Side-chain changes in a minibinder against orotate phosphoribosyltransferase

The site on orotate phosphoribosyltransferase posed a problem of mixed chemistry: a binder had to cover a patch of phenylalanine and isoleucine side chains while accommodating the threonines and charged residues around it. All structures and binding outcomes described here were computed, and none was measured.

Target sequence: MNAKSIFEKAGALLKGHFLLTSGLHSPVYWEKFKVLQSPPHTEQLCRLIADHFREQKIDVVAAPTTGGIILAFETARQLGVRGIFAEKTGEKERAFKRSFNIEPGERVLIVDDIMTTGGSLRQTIAAVKKLGGNIVGVGILIDRSIQEMDFGVPFFSCLRAEMVTYPPDDCPLCKAKIPLVKPGGG

Starting binder sequence: GPDDLAGMTADEAEAYAALAAAFQRFAESSPEDSRRIYERMVELARRLQSLQGDDDDYDDDEDQ

A model of the two together, with the target as the first chain:
Amino acid sequence: MNAKSIFEKAGALLKGHFLLTSGLHSPVYWEKFKVLQSPPHTEQLCRLIADHFREQKIDVVAAPTTGGIILAFETARQLGVRGIFAEKTGEKERAFKRSFNIEPGERVLIVDDIMTTGGSLRQTIAAVKKLGGNIVGVGILIDRSIQEMDFGVPFFSCLRAEMVTYPPDDCPLCKAKIPLVKPGGG
Amino acid sequence: GPDDLAGMTADEAEAYAALAAAFQRFAESSPEDSRRIYERMVELARRLQSLQGDDDDYDDDEDQ
Repeated sequence: MNAKSIFEKAGALLKGHFLLTSGLHSPVYWEKFKVLQSPPHTEQLCRLIADHFREQKIDVVAAPTTGGIILAFETARQLGVRGIFAEKTGEKERAFKRSFNIEPGERVLIVDDIMTTGGSLRQTIAAVKKLGGNIVGVGILIDRSIQEMDFGVPFFSCLRAEMVTYPPDDCPLCKAKIPLVKPGGG
Repeated sequence: GPDDLAGMTADEAEAYAALAAAFQRFAESSPEDSRRIYERMVELARRLQSLQGDDDDYDDDEDQ
């Protein structure tokens, strides 16, 4: 079963006319917790990540908060290693807290759920390097980026689904009179 | 540590501490306990998303 069908079976891809928190409009909305609430779907997706890096020796799996936490735990469980997460500690900075640590020379796989700009991943990479960790790669569920990303390490995504957004004053969905919906009800 | 409160609410800090504790217990868990830890982590992650707001269209650092 490929990643797209896993997301579809979970009901994670919503189609319509969505008002995003940025104020932009989008024809799609990815409800990641539809996948993450399902251990079987999450297990299958993390297996794709783990299999991609199977030739690497990995000592620890790390993720940025918050969407990556569950993926770090499940991927680490499959690899038989520990999982840790990097919290925001300031503007554009993350660190490992909560007694989490990386010993110098440890080989780190970084995981996350959805990437748009890559900012949280870059901050996590910096946090790992600060502790002397060696990053073997980055594995994510969905690559939503509109431009190619280069983290300087091997990169894998289960699915690439480029971000599509419209400004509210130039939105073809508004012109088509499709009702605008704020996802999540809030 | 004393820097656990940097830029977050007490409820968020408690949820992260609970998640970290779950990670620390993983290596000693039975298969039954691993399932329960997973379900707990999903509950905590949903709570954190509710406390922080859902923003699936951008990371906080999109304008680099």

The 64-residue binder had two helices and an acidic tail. Its first helix laid Tyr16, Leu19, Phe23 and Phe26 across target Ile69, Phe73 and Phe85, while its second covered target Phe33, Pro39 and Ile70. Each variant was made from the working design, meaning the best one so far, and compared with it.

Variant 1. D60P replaced a tail aspartate that had no lasting contact with the target. The change was predicted to be tolerated, without benefit, and was not kept. Pro60 also stayed free, although the pose shifted: the backbone of binder Asp56 hydrogen-bonded to target Ser120, and binder Asp57 approached the like-charged target Asp112. These two effects may have offset each other.

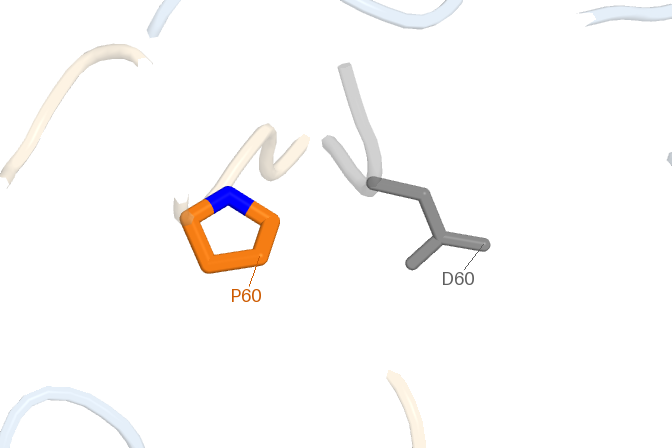
D60P, with the old binder laid onto the new pose, the old side chain gray and the new orange; target residues, blue in close-ups, were too distant to draw. Each close-up shows one of several predicted models, with close polar atoms joined by dashes; a bond that most other predictions lack is treated as absent in the text.

Variant 2. A13D altered a first-helix alanine that only grazed target Arg98. The calculation strongly favored this variant, and it became the working design. Asp13 formed a salt bridge with Arg98; elsewhere, binder Ala20 gained contact with target Phe85, and binder Asp55 lost its hydrogen bond to target Thr21. The likely source of the gain was the carboxylate, which gave a nearby positive charge a partner that a methyl group could not supply.

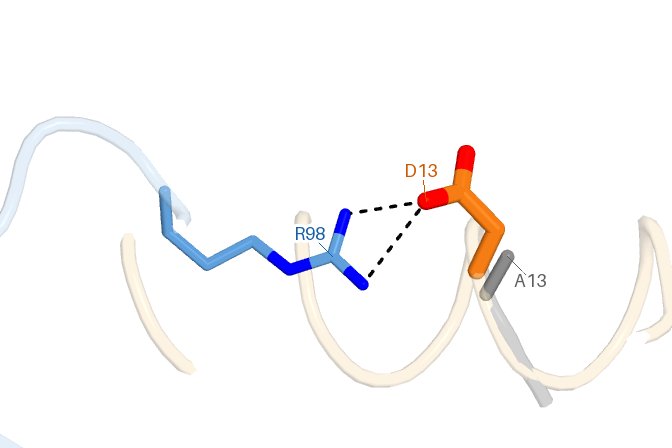
A13D beside target Arg98.

Variant 3. Y16L was combined with D54F. Binder Tyr16 had hydrogen-bonded to target Thr65 and lain against Thr65, Ile69, Phe85, Glu87 and Arg98, whereas Asp54 in the tail had no stable partner. The predicted effect was neutral, and neither change was kept. Leu16 retained only Phe85 and Glu87, and Phe54 brushed target Lys88. A smaller hydrophobic side chain seemed adequate at position 16, unless Phe54 masked a loss.

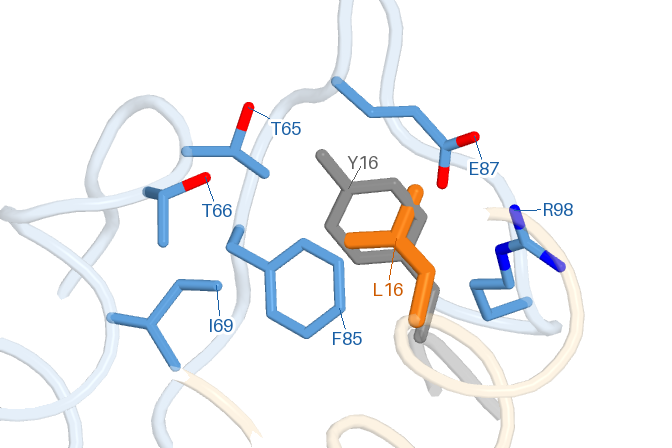
Y16L among target Thr65, Ile69, Phe85, Glu87 and Arg98.

Variant 4. Y38Q came with D63E, at an unengaged tail position. On the second helix, Tyr38 had nestled among target Leu36, Pro39, Thr42 and Ile70, hydrogen-bonding to Thr42 and the Leu36 backbone. This was a poorer predicted binder and was dropped. Gln38 touched only Pro39, Glu63 remained free, and binder Asp61 gained a hydrogen bond to target Thr117. Losing both the ring's packing and the hydrogen bonds was the probable cost, although Y38Q was not tested alone.

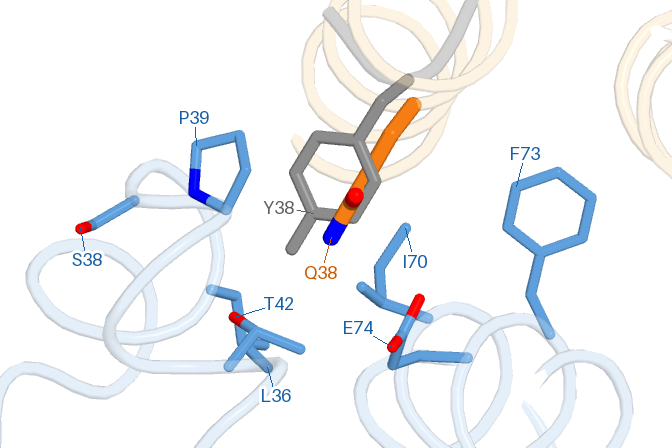
Y38Q with target Leu36, Pro39, Thr42, Ile70 and their neighbors.

Variant 5. V42I and Q52K both lay on the second helix, where Val42 had contacted target Gln37 and Ile70, and Gln52 had hydrogen-bonded to target Thr66. The pair was disfavored by the calculation and discarded. In a shifted pose, Ile42 met Gln37 and Pro39 but left Ile70, while Lys52 scarcely reached Thr66. New contacts elsewhere, with target Ala72 and Ser120, apparently did not compensate. The extra bulk, the lost hydrogen bond or both could have been responsible.

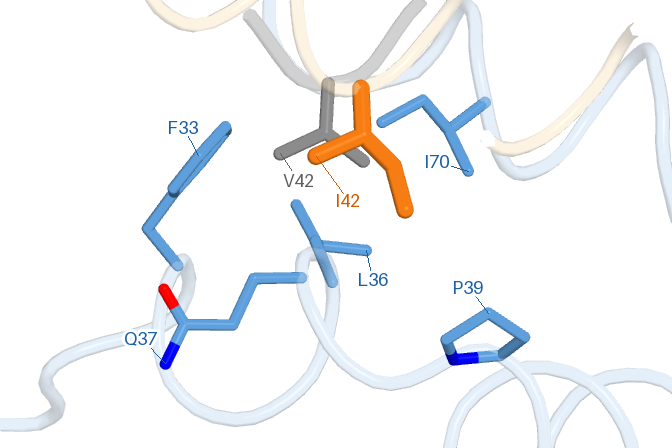
V42I near target Phe33, Leu36, Gln37, Pro39 and Ile70.

Variant 6. Y16D and R46Y changed one residue on each helix. Tyr16 had occupied the surface around target Thr65, Ile69, Phe85 and Glu87, while Arg46 had rested on target Phe33 and hydrogen-bonded to Gln37. Together the changes were expected to reduce affinity greatly, and they were not kept. No reliable pose emerged, so new contacts could not be assigned. A carboxylate beside hydrophobic residues and Glu87 was plausibly costly, but replacing Arg46 may also have contributed.

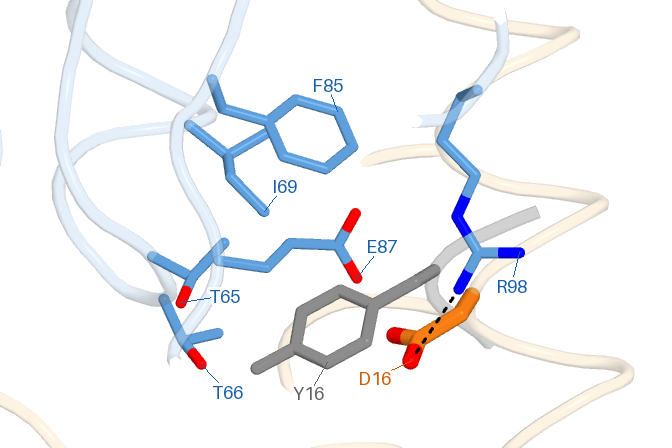
Y16D with target Thr65, Thr66, Ile69, Phe85, Glu87 and Arg98.

Variant 7. A45V enlarged a second-helix alanine that touched target Phe33, and D56N neutralized a tail residue with no steady partner in the working design. The predicted effect was positive, and both changes were carried forward. Val45 reached target Phe33, Thr66, Ile69 and Ile70. Asn56 lay against target Tyr29, Glu31 and Lys32 and hydrogen-bonded to the Trp30 backbone. Fuller hydrophobic packing and the removal of a negative charge near Glu31 were both reasonable explanations.

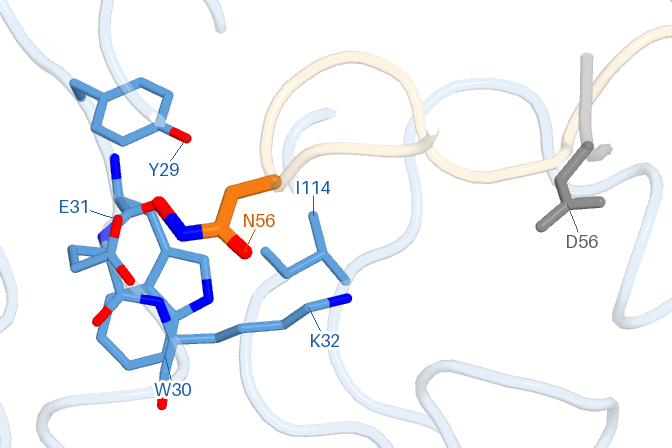
D56N near target Tyr29, Trp30, Glu31 and Lys32, with the old binder laid onto the new pose.

Variant 8. Y16R was paired with D59E. Binder Tyr16 had contacted target Thr65, Ile69, Phe85 and Glu87 and hydrogen-bonded to Thr66, while tail Asp59 had sat near the like charges of target Asp112 and Asp113. The variant was predicted to be severely damaging and was rejected. The pose moved, Arg16 kept only Phe85 and Glu87, Glu59 skimmed target Thr116, and binder Asn56 lost some packing. Leucine had kept the same partners without penalty, so a charge at position 16 was the likelier problem, though it was not isolated.

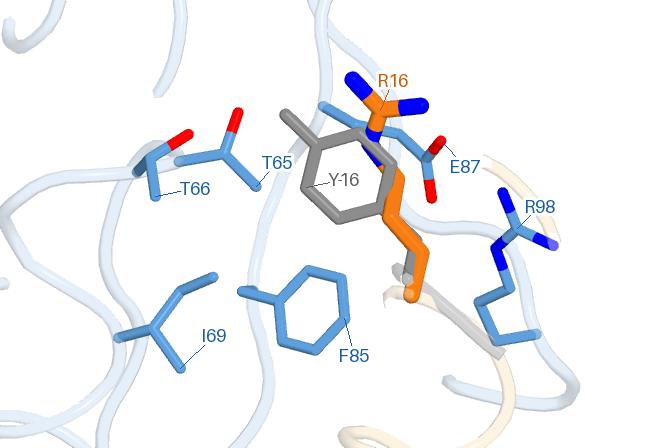
Y16R among target Thr65, Thr66, Ile69, Phe85, Glu87 and Arg98.

Variant 9. N56P removed the tail asparagine that had contacted the target from Tyr29 to Lys32. The calculation showed no clear preference, so Asn56 stayed. Pro56 held no stable contact, while binder Phe23, Ile37 and Gln64 picked up target Phe100, Phe73 and Tyr29, respectively. The asparagine's contacts thus appeared replaceable, suggesting that variant 7 owed more to Val45 or to losing the aspartate's charge.

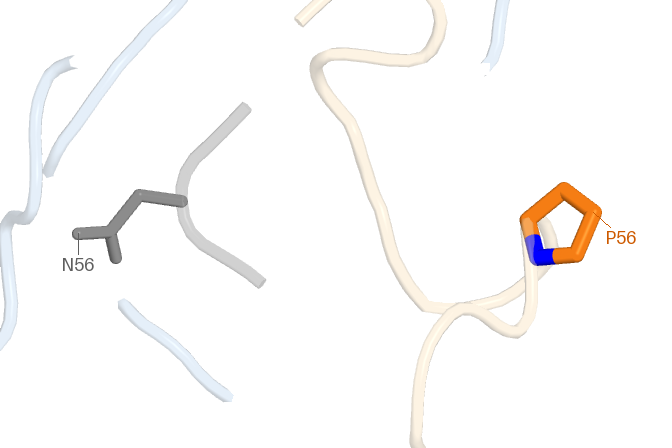
N56P, with the old binder laid onto the new pose and no target residue near enough to draw.

Variant 10. Y58H and D60T altered the tail, where Tyr58 had leaned on target Leu20 and Asp60 had just reached target Ser120. Predicted binding was essentially unchanged, and the working design stood. His58 moved to target Ile114, Thr116, Arg144 and Met163, and Thr60 had no regular partner. The tail seemed able to trade one patch for another at little cost.

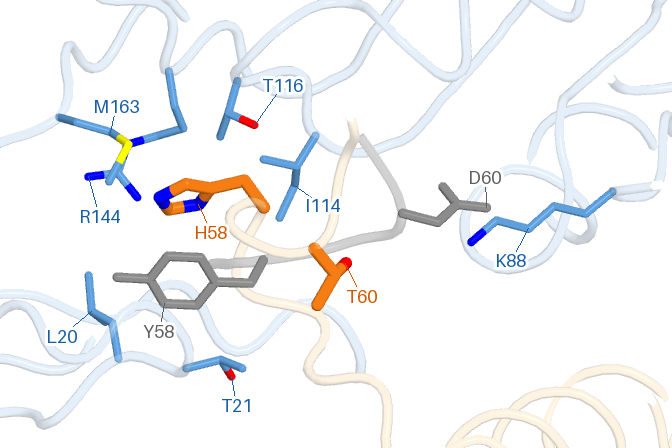
Y58H and D60T with target Leu20, Ile114, Thr116, Arg144 and Met163.

Variant 11. F23Q and A27L fell one turn apart on the first helix. Phe23 had covered target Ile69, Phe73, Gly83, Ile84 and Phe85, while Ala27 had made no lasting contact. The pair was expected to enhance affinity and entered the working design. Gln23 lay against target Phe73, Arg82 and Gly83, and Leu27 reached target Gly80 and Val81; in the tail, Asn56 left target Glu31 and Lys32. Leucine may have extended the packed surface while glutamine suited its more polar edge, but their contributions could not be separated.

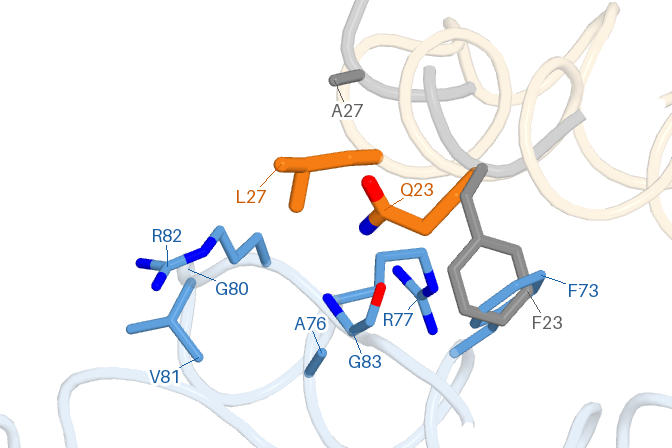
F23Q and A27L beside target Phe73, Gly80, Val81, Arg82 and Gly83.

Variant 12. D3M replaced an aspartate near the binder's amino terminus that did not engage the target. It was neither favored nor disfavored by the calculation and was set aside. Met3 likewise found no partner, which probably explained the result, although some contacts rearranged in the tail.

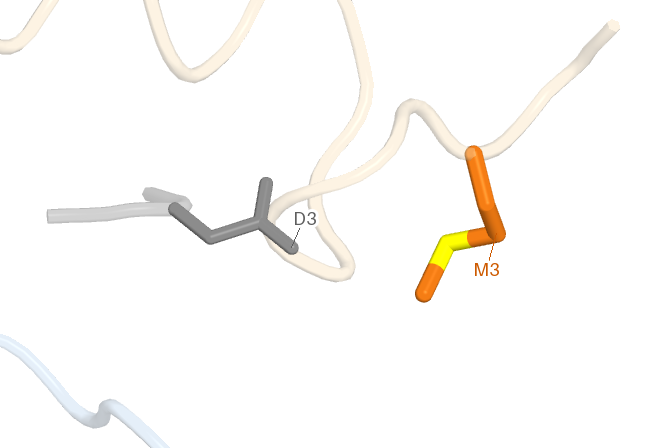
D3M, with the old binder laid onto the new pose and no target residue within drawing range.

Variant 13. A17D changed a first-helix alanine in glancing contact with target Arg98. Expected affinity stayed about level, and the change was not adopted. Asp17 formed a salt bridge with Arg98, while binder Ala20 lost target Phe85 and binder Asp57 lost target Lys32. With Asp13 already paired to that arginine, a second carboxylate may have had little to add.

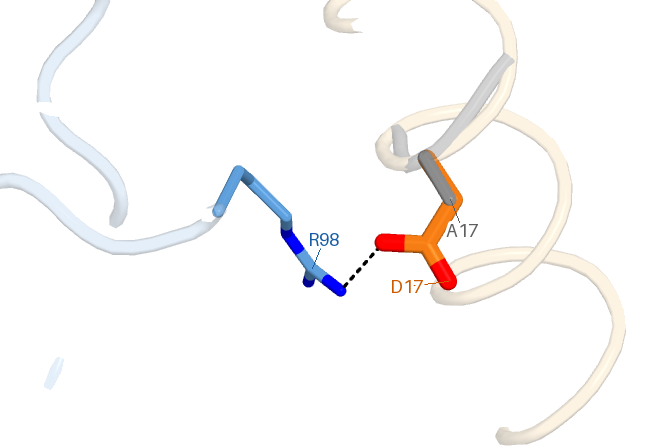
A17D beside target Arg98.

Variant 14. A21E was combined with Q49H. Ala21 on the first helix had no steady partner, and Gln49 on the second had rested against target Phe33 and Thr66. The predicted effect was negligible, so neither was retained. Glu21 remained free and His49 kept the same partners, suggesting that an imidazole could stand in for the amide there.

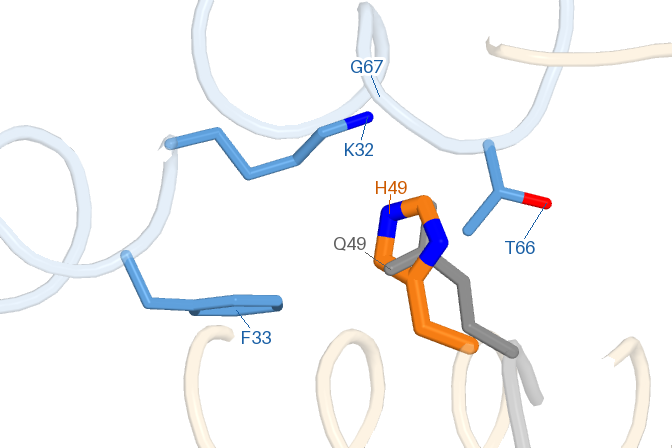
Q49H near target Lys32, Phe33, Thr66 and Gly67.

Variant 15. D4E lengthened a loop residue that grazed target Lys97, and R35V shortened a second-helix residue that lay on target Pro39. The pair was predicted to be tolerated but offered no gain and was left behind. Glu4 had no persistent contact, and Val35 hardly reached Pro39. Both original contacts were probably peripheral.

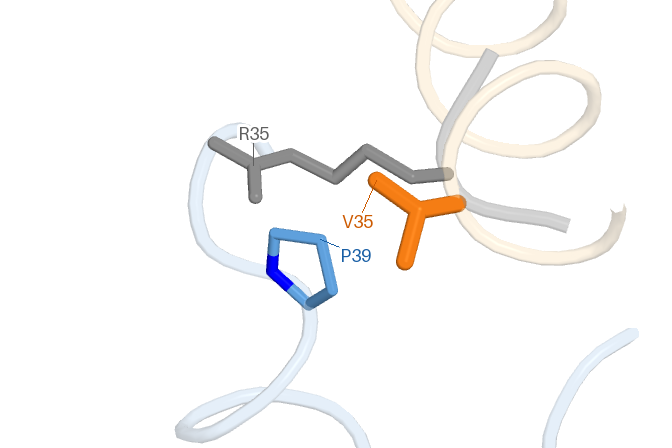
R35V beside target Pro39.

Variant 16. D4W and Q49N replaced binder Asp4, lightly touching target Lys97, and binder Gln49, lying against target Phe33 and Thr66. This was a comparable predicted binder, and the working design was retained. Trp4 found no stable partner, the shorter Asn49 only brushed Phe33 and Thr66, and binder Asp57 moved from target Lys32 to Thr21. Close packing at position 49 appeared dispensable.

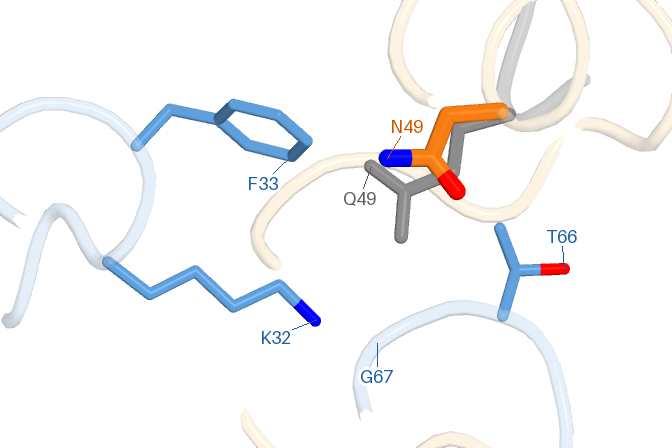
Q49N near target Lys32, Phe33, Thr66 and Gly67.

The best design overall was variant 11, carrying A13D, F23Q, A27L, A45V and D56N. It was a far better predicted binder than the starting design, and its interface was modelled with confidence.

Final binder sequence: GPDDLAGMTADEDEAYAALAAAQQRFLESSPEDSRRIYERMVELVRRLQSLQGDDNDYDDDEDQ

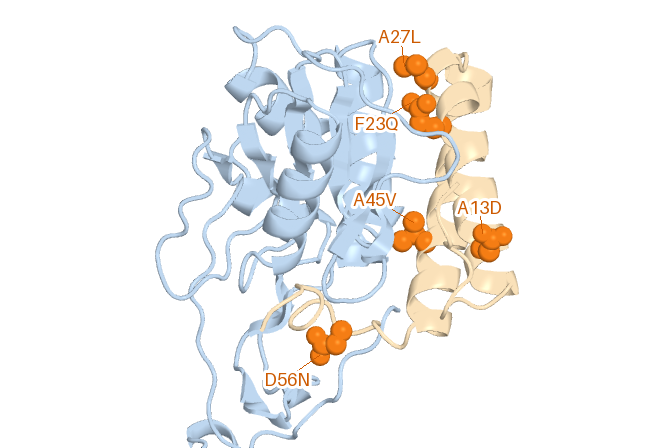
The whole final complex, with the target pale blue, the binder pale orange and the side chains that differ from the start as orange spheres.

Against this target, the predictions favored an interface carried by the two helices. On the first, the clearest gain came from an aspartate at binder position 13, paired with target Arg98; a second one at 17 added nothing evident. Position 16 appeared to need an uncharged side chain, tyrosine or leucine, against target Phe85. Gln23 and Leu27 were favored together, spanning target Phe73 and the stretch from Gly80 to Gly83. Binder Leu19, Phe26 and Met41 also covered the hydrophobic patch but were never varied.

On the second helix, the favored designs kept Tyr38, an aromatic side chain able to hydrogen-bond to target Leu36 and Thr42. A compact hydrophobic valine at 45, facing target Phe33 and Ile70, was favored alongside a neutral residue at 56. The predictions argued against a charge at 16, glutamine at 38, and isoleucine at 42 combined with lysine at 52, although each warning came from paired changes. Changes confined to the binder's ends rearranged contacts without improving predicted binding.